# Reshaping a minibinder against cyclic pyranopterin monophosphate synthase

A lysine sat in the middle of this binding site, between a greasy helix face and the exposed edge of a strand. It belonged to bacterial cyclic pyranopterin monophosphate synthase, an enzyme of molybdenum cofactor biosynthesis. All structures and binding outcomes here were computed, and none was measured.

Target sequence: MDKLTHFNAQGEAHMVDVAAKSVTHRTAIAAGEIDVSPDTLERIKSGQIKKGDVLSVARLAAIMATKRTSDLIPLCHPLPLTHVNVEFELTDNGVYCECRCECDGKTGVEMEALTGVQIALLTIFDMCKAMDKGMVIKRVRLLEKAGGKSGHFKAQ

Starting binder, 63 residues: REELLKKVSKLIDEVGKNEEEKEALRKRASRIVDFYFKDHPDTNMPIDELIKALRYIFERELQ

The two are predicted to dock like this:
Amino acid sequence: MDKLTHFNAQGEAHMVDVAAKSVTHRTAIAAGEIDVSPDTLERIKSGQIKKGDVLSVARLAAIMATKRTSDLIPLCHPLPLTHVNVEFELTDNGVYCECRCECDGKTGVEMEALTGVQIALLTIFDMCKAMDKGMVIKRVRLLEKAGGKSGHFKAQ
Amino acid sequence: REELLKKVSKLIDEVGKNEEEKEALRKRASRIVDFYFKDHPDTNMPIDELIKALRYIFERELQ
Repeated sequence: MDKLTHFNAQGEAHMVDVAAKSVTHRTAIAAGEIDVSPDTLERIKSGQIKKGDVLSVARLAAIMATKRTSDLIPLCHPLPLTHVNVEFELTDNGVYCECRCECDGKTGVEMEALTGVQIALLTIFDMCKAMDKGMVIKRVRLLEKAGGKSGHFKAQ
Repeated sequence: REELLKKVSKLIDEVGKNEEEKEALRKRASRIVDFYFKDHPDTNMPIDELIKALRYIFERELQ
């Protein structure tokens, strides 16, 4: 049960501002990349043809992580996500990942999207680390968010 | 959920070679399935892709 204090440091009652925000449909898109060696990239490509590939495991890990964001980031509140979409794109130097999260709620889902991307890329790192010692996770960032009081944000 | 658990059980029987291996796979699968269904958002990961990912995880677990 949420226990909110109604008193300031002097013991005086004050209004709890928890309900100031309206429930709206909120979305966020985050992205990031992992650089891998050419040999590692070829292994990832060939695995997409075979049963059980690196990217399917990474997608699963990302979806799970979006739901665990409040367990990991202390200032994040639990959010009932309504949609989680994780996409990958093979690039010349590695793997690009995008994570889109949606919820109907009072706070944005940008941290959930960012967490999803980070864990997707970390999972790729884990699965490939035996053959590739030089992988770099980079450019994890927010691309877009919408639905909050601040309006629409889109990165340049 | 019941359809997924049935498919997961079949997968464990296919990959595990003895009861000790199968029990290890059941423990790993239980955690993953619980988190997959938490809050039940729509995702771009249908059951068949989840089973594909689980097969990879299970085979690596037994190495």

That lysine, the target's Lys67, hydrogen-bonded to the binder's backbone. The binder's second and third helices covered target Val57, Leu60 and Met64, while the loop between them ran along the target strand from Thr82 to Glu87. Each design was built on the best design so far and compared with it.

## F37W

F37W ranked lower. Binder Phe37 had only grazed target Lys67, and tryptophan made no lasting contact. Binder Phe35 and Lys38 lost their backbone hydrogen bonds to Lys67, although Thr43 gained a bond to it. The larger ring may have unsettled the end of the helix.

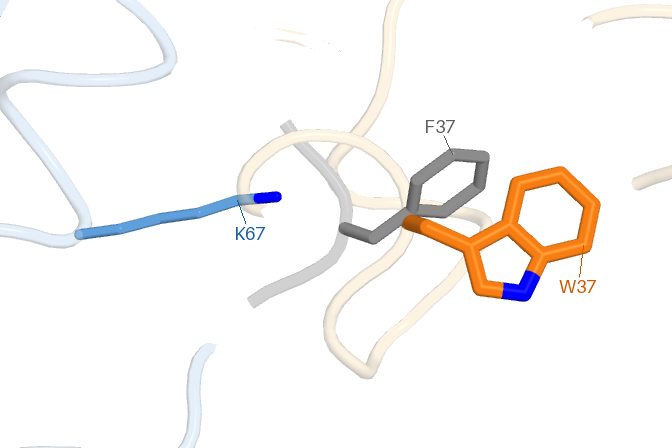
F37W beside target Lys67, with the old side chain in gray, the new in orange and target residues in blue. The close-ups each come from a single predicted structure, whose polar contacts are dashed; the text follows the consensus of the predictions, so the two can differ.

## I32M

Predicted binding was essentially unchanged by I32M. Binder Ile32 had rested on target Leu60 and Met64, which methionine only brushed. Binder Tyr36 moved against Leu60, perhaps compensating.

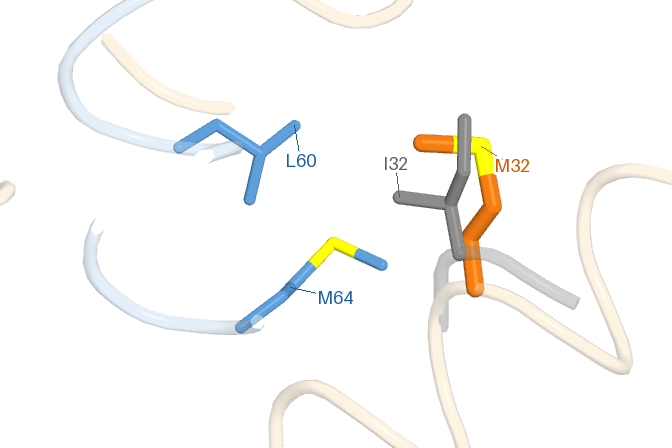
I32M with target Leu60 and Met64.

## N44Q

With N44Q, predicted binding was weaker. Binder Asn44 had paired backbones with target Val84 and hydrogen-bonded to Asn85, Glu87 and the backbone of Val86. Glutamine merely lay against His83 and Asn85. Its extra carbon probably put the same amide out of register.

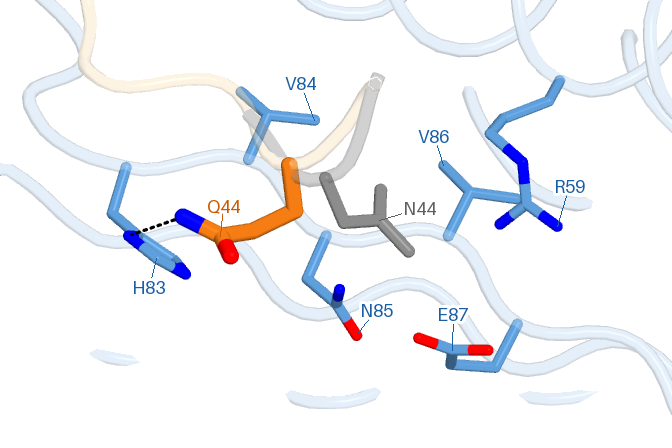
N44Q beside the target strand from His83 to Glu87.

## I32T and R60L

Together, I32T and R60L ranked lower. Threonine still touched target Leu60 and Met64, though with less nonpolar surface. Binder Arg60 had skimmed target Asp126 and Met127, while leucine skimmed only Met127. Either a more polar position 32 or the lost charge could have been responsible.

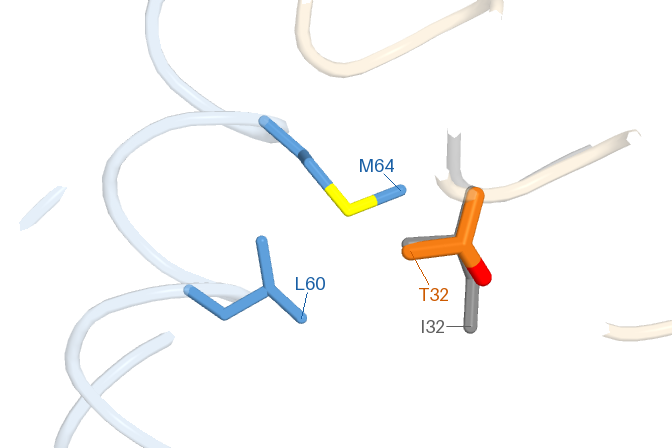
I32T against target Leu60 and Met64.

## K52Q

K52Q left the ranking about the same. Binder Lys52 had hardly reached target Lys51 and Gly52, so little was lost when glutamine found no steady partner.

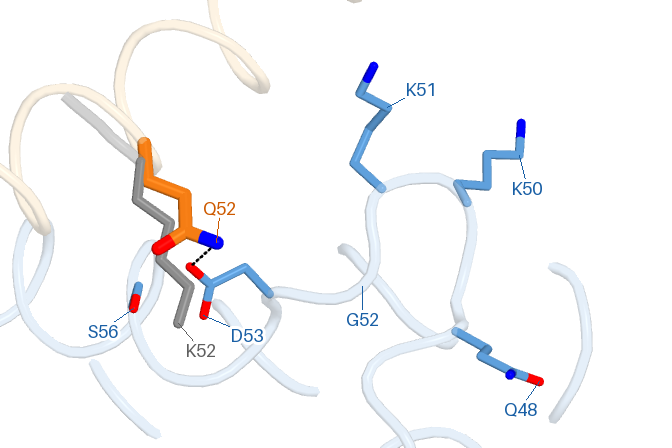
K52Q near target Lys51, Gly52 and Asp53.

## F35Y and K38L

The pair F35Y and K38L ranked level with the best design so far. Tyrosine kept binder Phe35's packing on target Met64 and Arg68. Leucine gave up binder Lys38's packing on target Lys67, but both positions kept their backbone hydrogen bonds to it, which need no particular side chain.

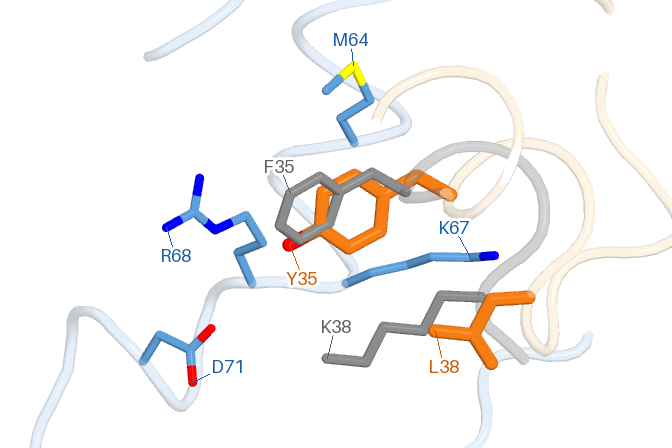
F35Y and K38L around target Met64, Lys67 and Arg68.

## K52L

K52L made no real difference to predicted binding. Leucine just brushed target Lys51, again suggesting that binder position 52 contributed little.

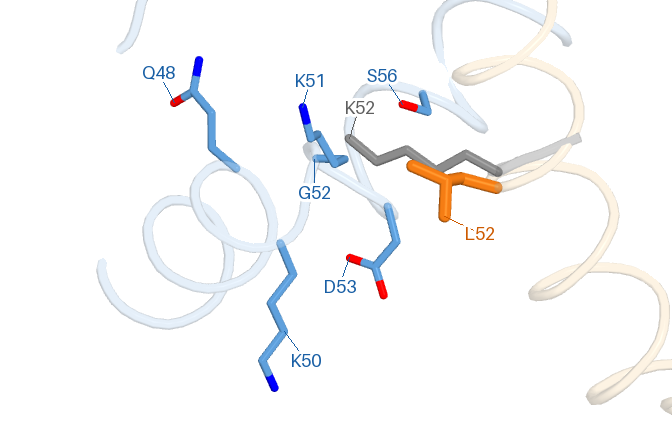
K52L near target Lys51, Gly52 and Asp53.

## D42S and M45D

Combining D42S with M45D ranked far lower, and the binder could not be placed reliably. Binder Asp42 had paired backbones with target Thr82 and Val84, while Met45 had lain across target Arg59, Leu60 and Ile63. Pushing a carboxylate into that largely greasy patch was the likelier problem, though neither substitution was tested alone.

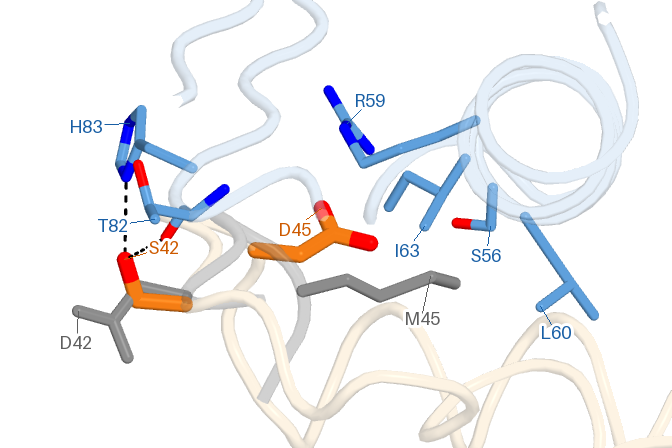
D42S and M45D with target Arg59, Leu60, Ile63, Thr82 and His83.

## I32K and T43R

Predicted binding was much weaker with I32K and T43R, and no trustworthy pose emerged. Binder Ile32 had covered target Leu60 and Met64, and Thr43 had touched Ile63. Both substitutions brought long, positive side chains to nonpolar surface near target Lys67, so either could have disrupted the fit.

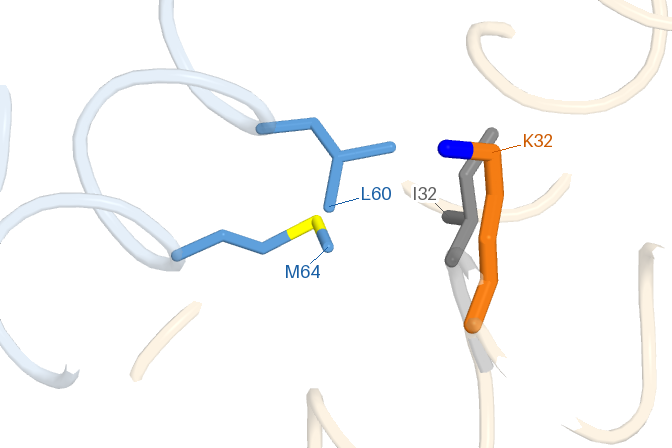
I32K beside target Leu60 and Met64.

## D42K

D42K ranked higher and became the best design so far. Like aspartate, lysine paired backbones with target Thr82 and Val84 and lay against His83, though a backbone hydrogen bond to His83 disappeared. Binder Tyr36 gained packing on target Leu60, and Met45 on Ser56, while Asn44 lost its bond to Asn85. These mixed changes did not clearly explain the gain.

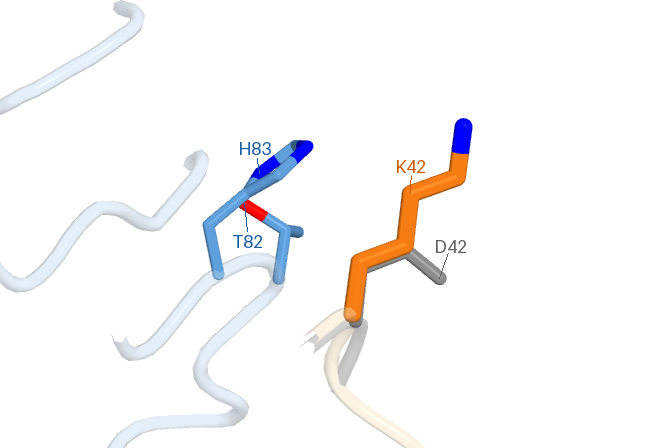
D42K beside target Thr82 and His83.

## N44A

On that new background, N44A ranked far lower. Alanine could not replace binder Asn44's hydrogen bonds to target Glu87 and the Val86 backbone, and it held no steady contact. Binder Thr43 found new partners, but Phe35 and Lys38 lost their backbone bonds to target Lys67. Asparagine seemed to position the whole loop.

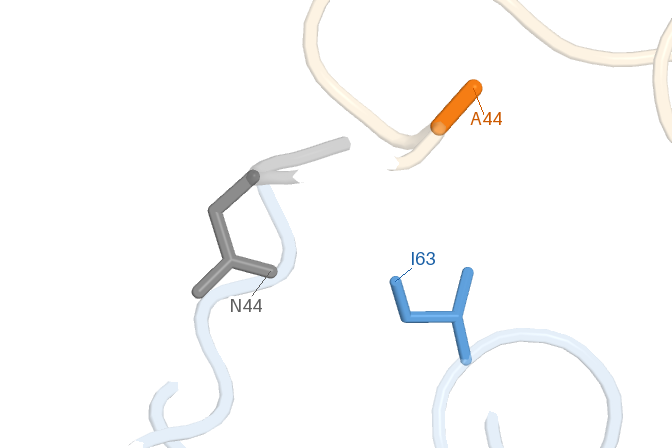
N44A near target Ile63, with the old binder laid onto the new pose.

## N44F and L50K

N44F with L50K made predicted binding much weaker, leaving no dependable pose. Phenylalanine lacked binder Asn44's hydrogen-bonding amide, and lysine put a charge where binder Leu50 had met target Leu60. Earlier results made position 44 a suspect, but the lysine could also have hurt.

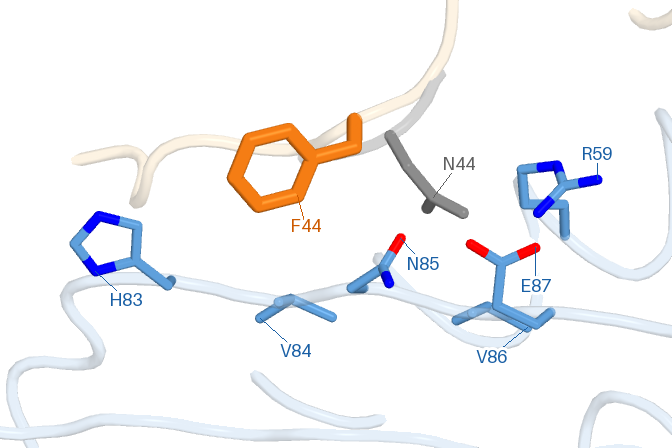
N44F beside the target strand from His83 to Glu87.

## T43Y and E49N

The design carrying T43Y and E49N ranked lower. Tyrosine extended binder Thr43's contact with target Ile63 to Lys67 and Val84, while binder Pro41 lost touch with Lys67 and His83. Asparagine kept binder Glu49's hydrogen bond to target Ser56 but forfeited its salt bridge to Arg59. Crowding, the missing charge or both may have outweighed the added contacts.

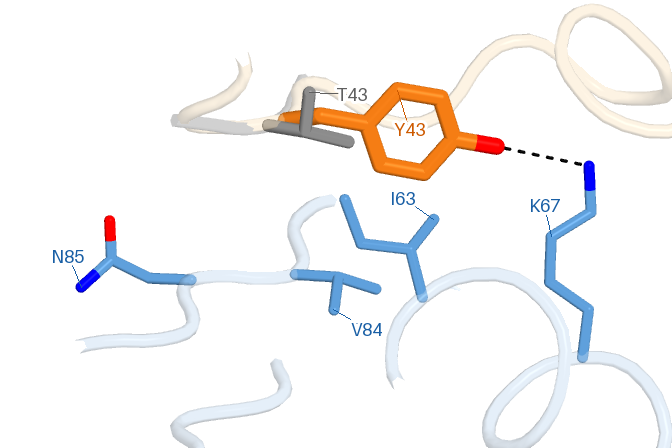
T43Y among target Ile63, Lys67, Val84 and Asn85.

## P41A and K52R

Predicted binding was stronger with P41A and K52R, and both were carried forward. Binder Pro41 had touched target Lys67 and the stretch from Leu81 to Val84, whereas alanine kept only Leu81 and Thr82. Arginine leaned on target Lys51, replacing a salt bridge that binder Lys52 had by then formed with target Asp53. Binder Lys38 regained packing on Lys67. Removing proline might have relaxed the loop, but the contacts gave no clear reason and the credit could not be divided.

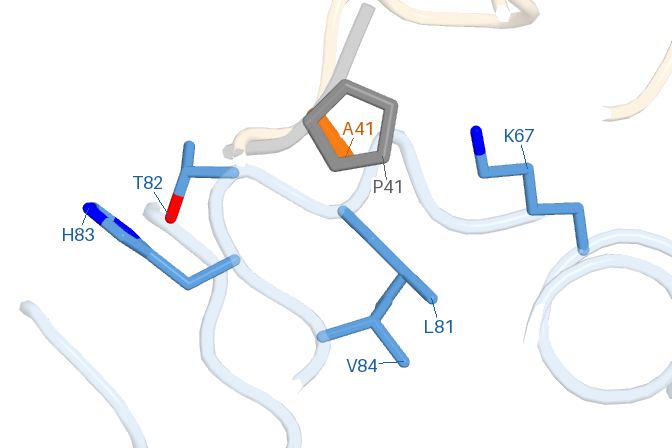
P41A with target Lys67 and Leu81 through Val84.

## F35W and A53I

F35W plus A53I ranked much lower. Tryptophan left binder Phe35's contact with target Arg68, lost the backbone bond to Lys67 and spread toward Leu60 and Ile63. Binder Ala53 had sat against target Ser56 and Val57, while isoleucine met Ser56 and Leu60. Two enlarged side chains probably crowded the same helix face.

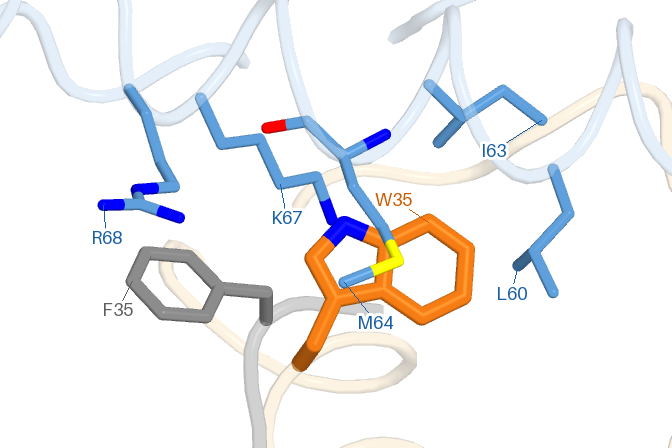
F35W over target Leu60, Ile63, Met64, Lys67 and Arg68.

## K38Q and A53L

For K38Q with A53L, predicted binding was far weaker. Glutamine preserved binder Lys38's contacts with target Lys67. Leucine kept binder Ala53's partners and added target Leu60, yet binder Tyr36 lost packing on Ile63, and Glu49 on Arg59. That Glu49 loss had also accompanied isoleucine, hinting that bulk at position 53 wedged the helices apart, although it was never tested alone.

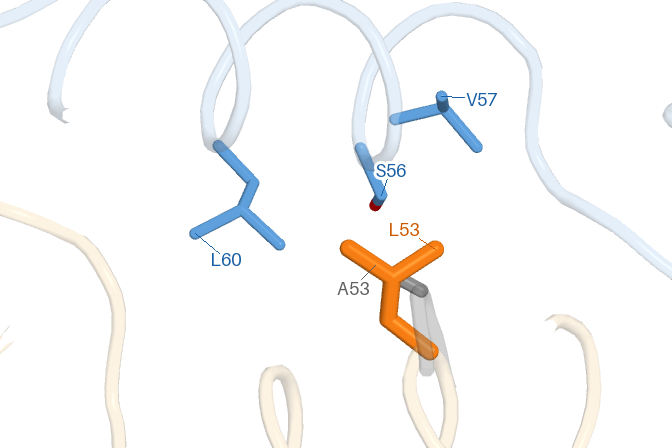
A53L against target Ser56, Val57 and Leu60.

## F35I and Y56V

F35I and Y56V ranked higher, giving a new best design so far. Isoleucine retained binder Phe35's packing on target Met64 and Arg68, without the backbone bond to Lys67. Binder Tyr56 had touched target Gly52, Val57 and Met127, while valine kept only Val57. Binder Ile57 lost contact with Val57, but Ala53 reached target Leu60. The smaller pair may have let the helices settle closer.

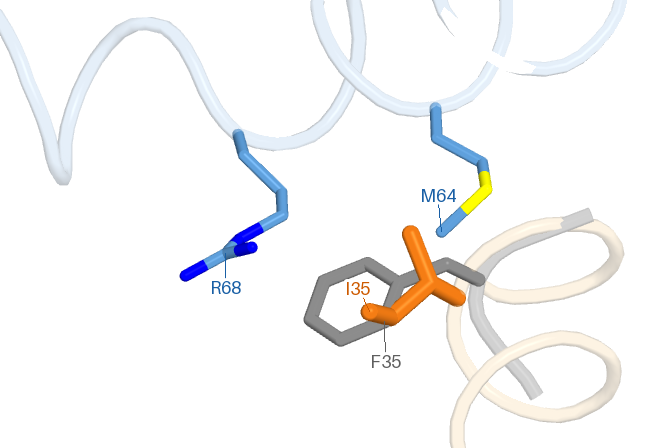
F35I against target Met64 and Arg68.

## Y36F

After Y36F, the ranking scarcely moved, so tyrosine stayed. Phenylalanine matched binder Tyr36's packing on target Leu60 and Ile63 and its backbone bond to Lys67, suggesting that the hydroxyl was dispensable.

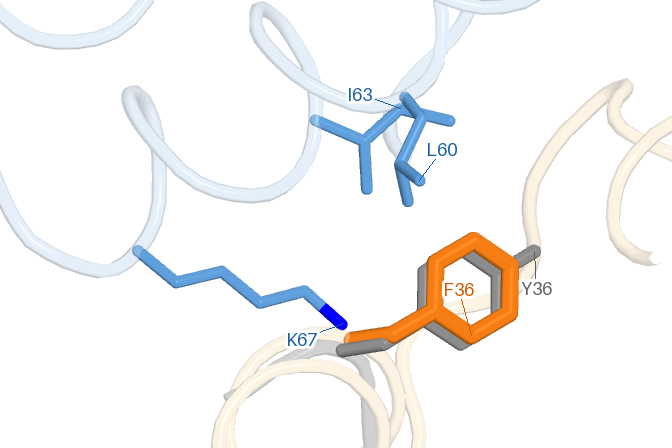
Y36F with target Leu60, Ile63 and Lys67.

## What this target wants

The best design overall carried F35I, P41A, D42K, K52R and Y56V. It ranked far higher than the start, with a confidently predicted interface.

Final binder: REELLKKVSKLIDEVGKNEEEKEALRKRASRIVDIYFKDHAKTNMPIDELIRALRVIFERELQ

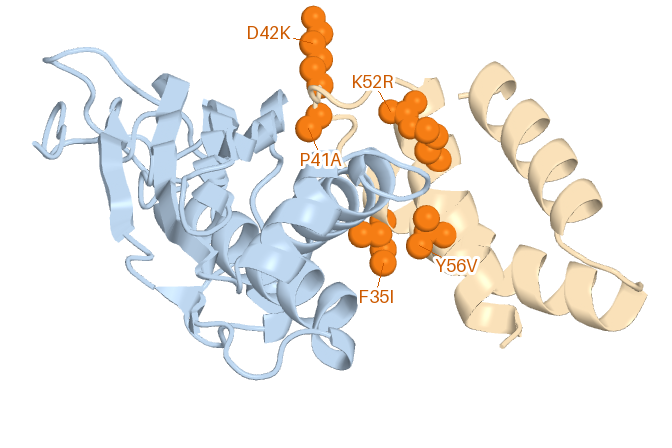
The final complex, with the target in pale blue, the binder in pale orange and side chains that differ from the start as orange spheres.

Against the target helix from Val57 to Met64, the predictions favored a close nonpolar fit: binder Ile32, Ile35, Met45, Leu50 and Val56, a small alanine at 53, and tyrosine or phenylalanine at 36. Glu49 complemented target Ser56 and Arg59 at the rim.

Along the target strand, they favored Ala41, a small Thr43, Lys42 pairing through its backbone, and especially Asn44, whose amide was modelled bonding to target Val86 and Glu87. Binder positions 38 and 52 appeared more forgiving.

The predictions argued against replacing Asn44 or putting tryptophan at 37. With less certainty, because those substitutions came in pairs, they also disfavored bulk at 43 or 53, removing Glu49's charge, and placing charges at 32, 45 or 50.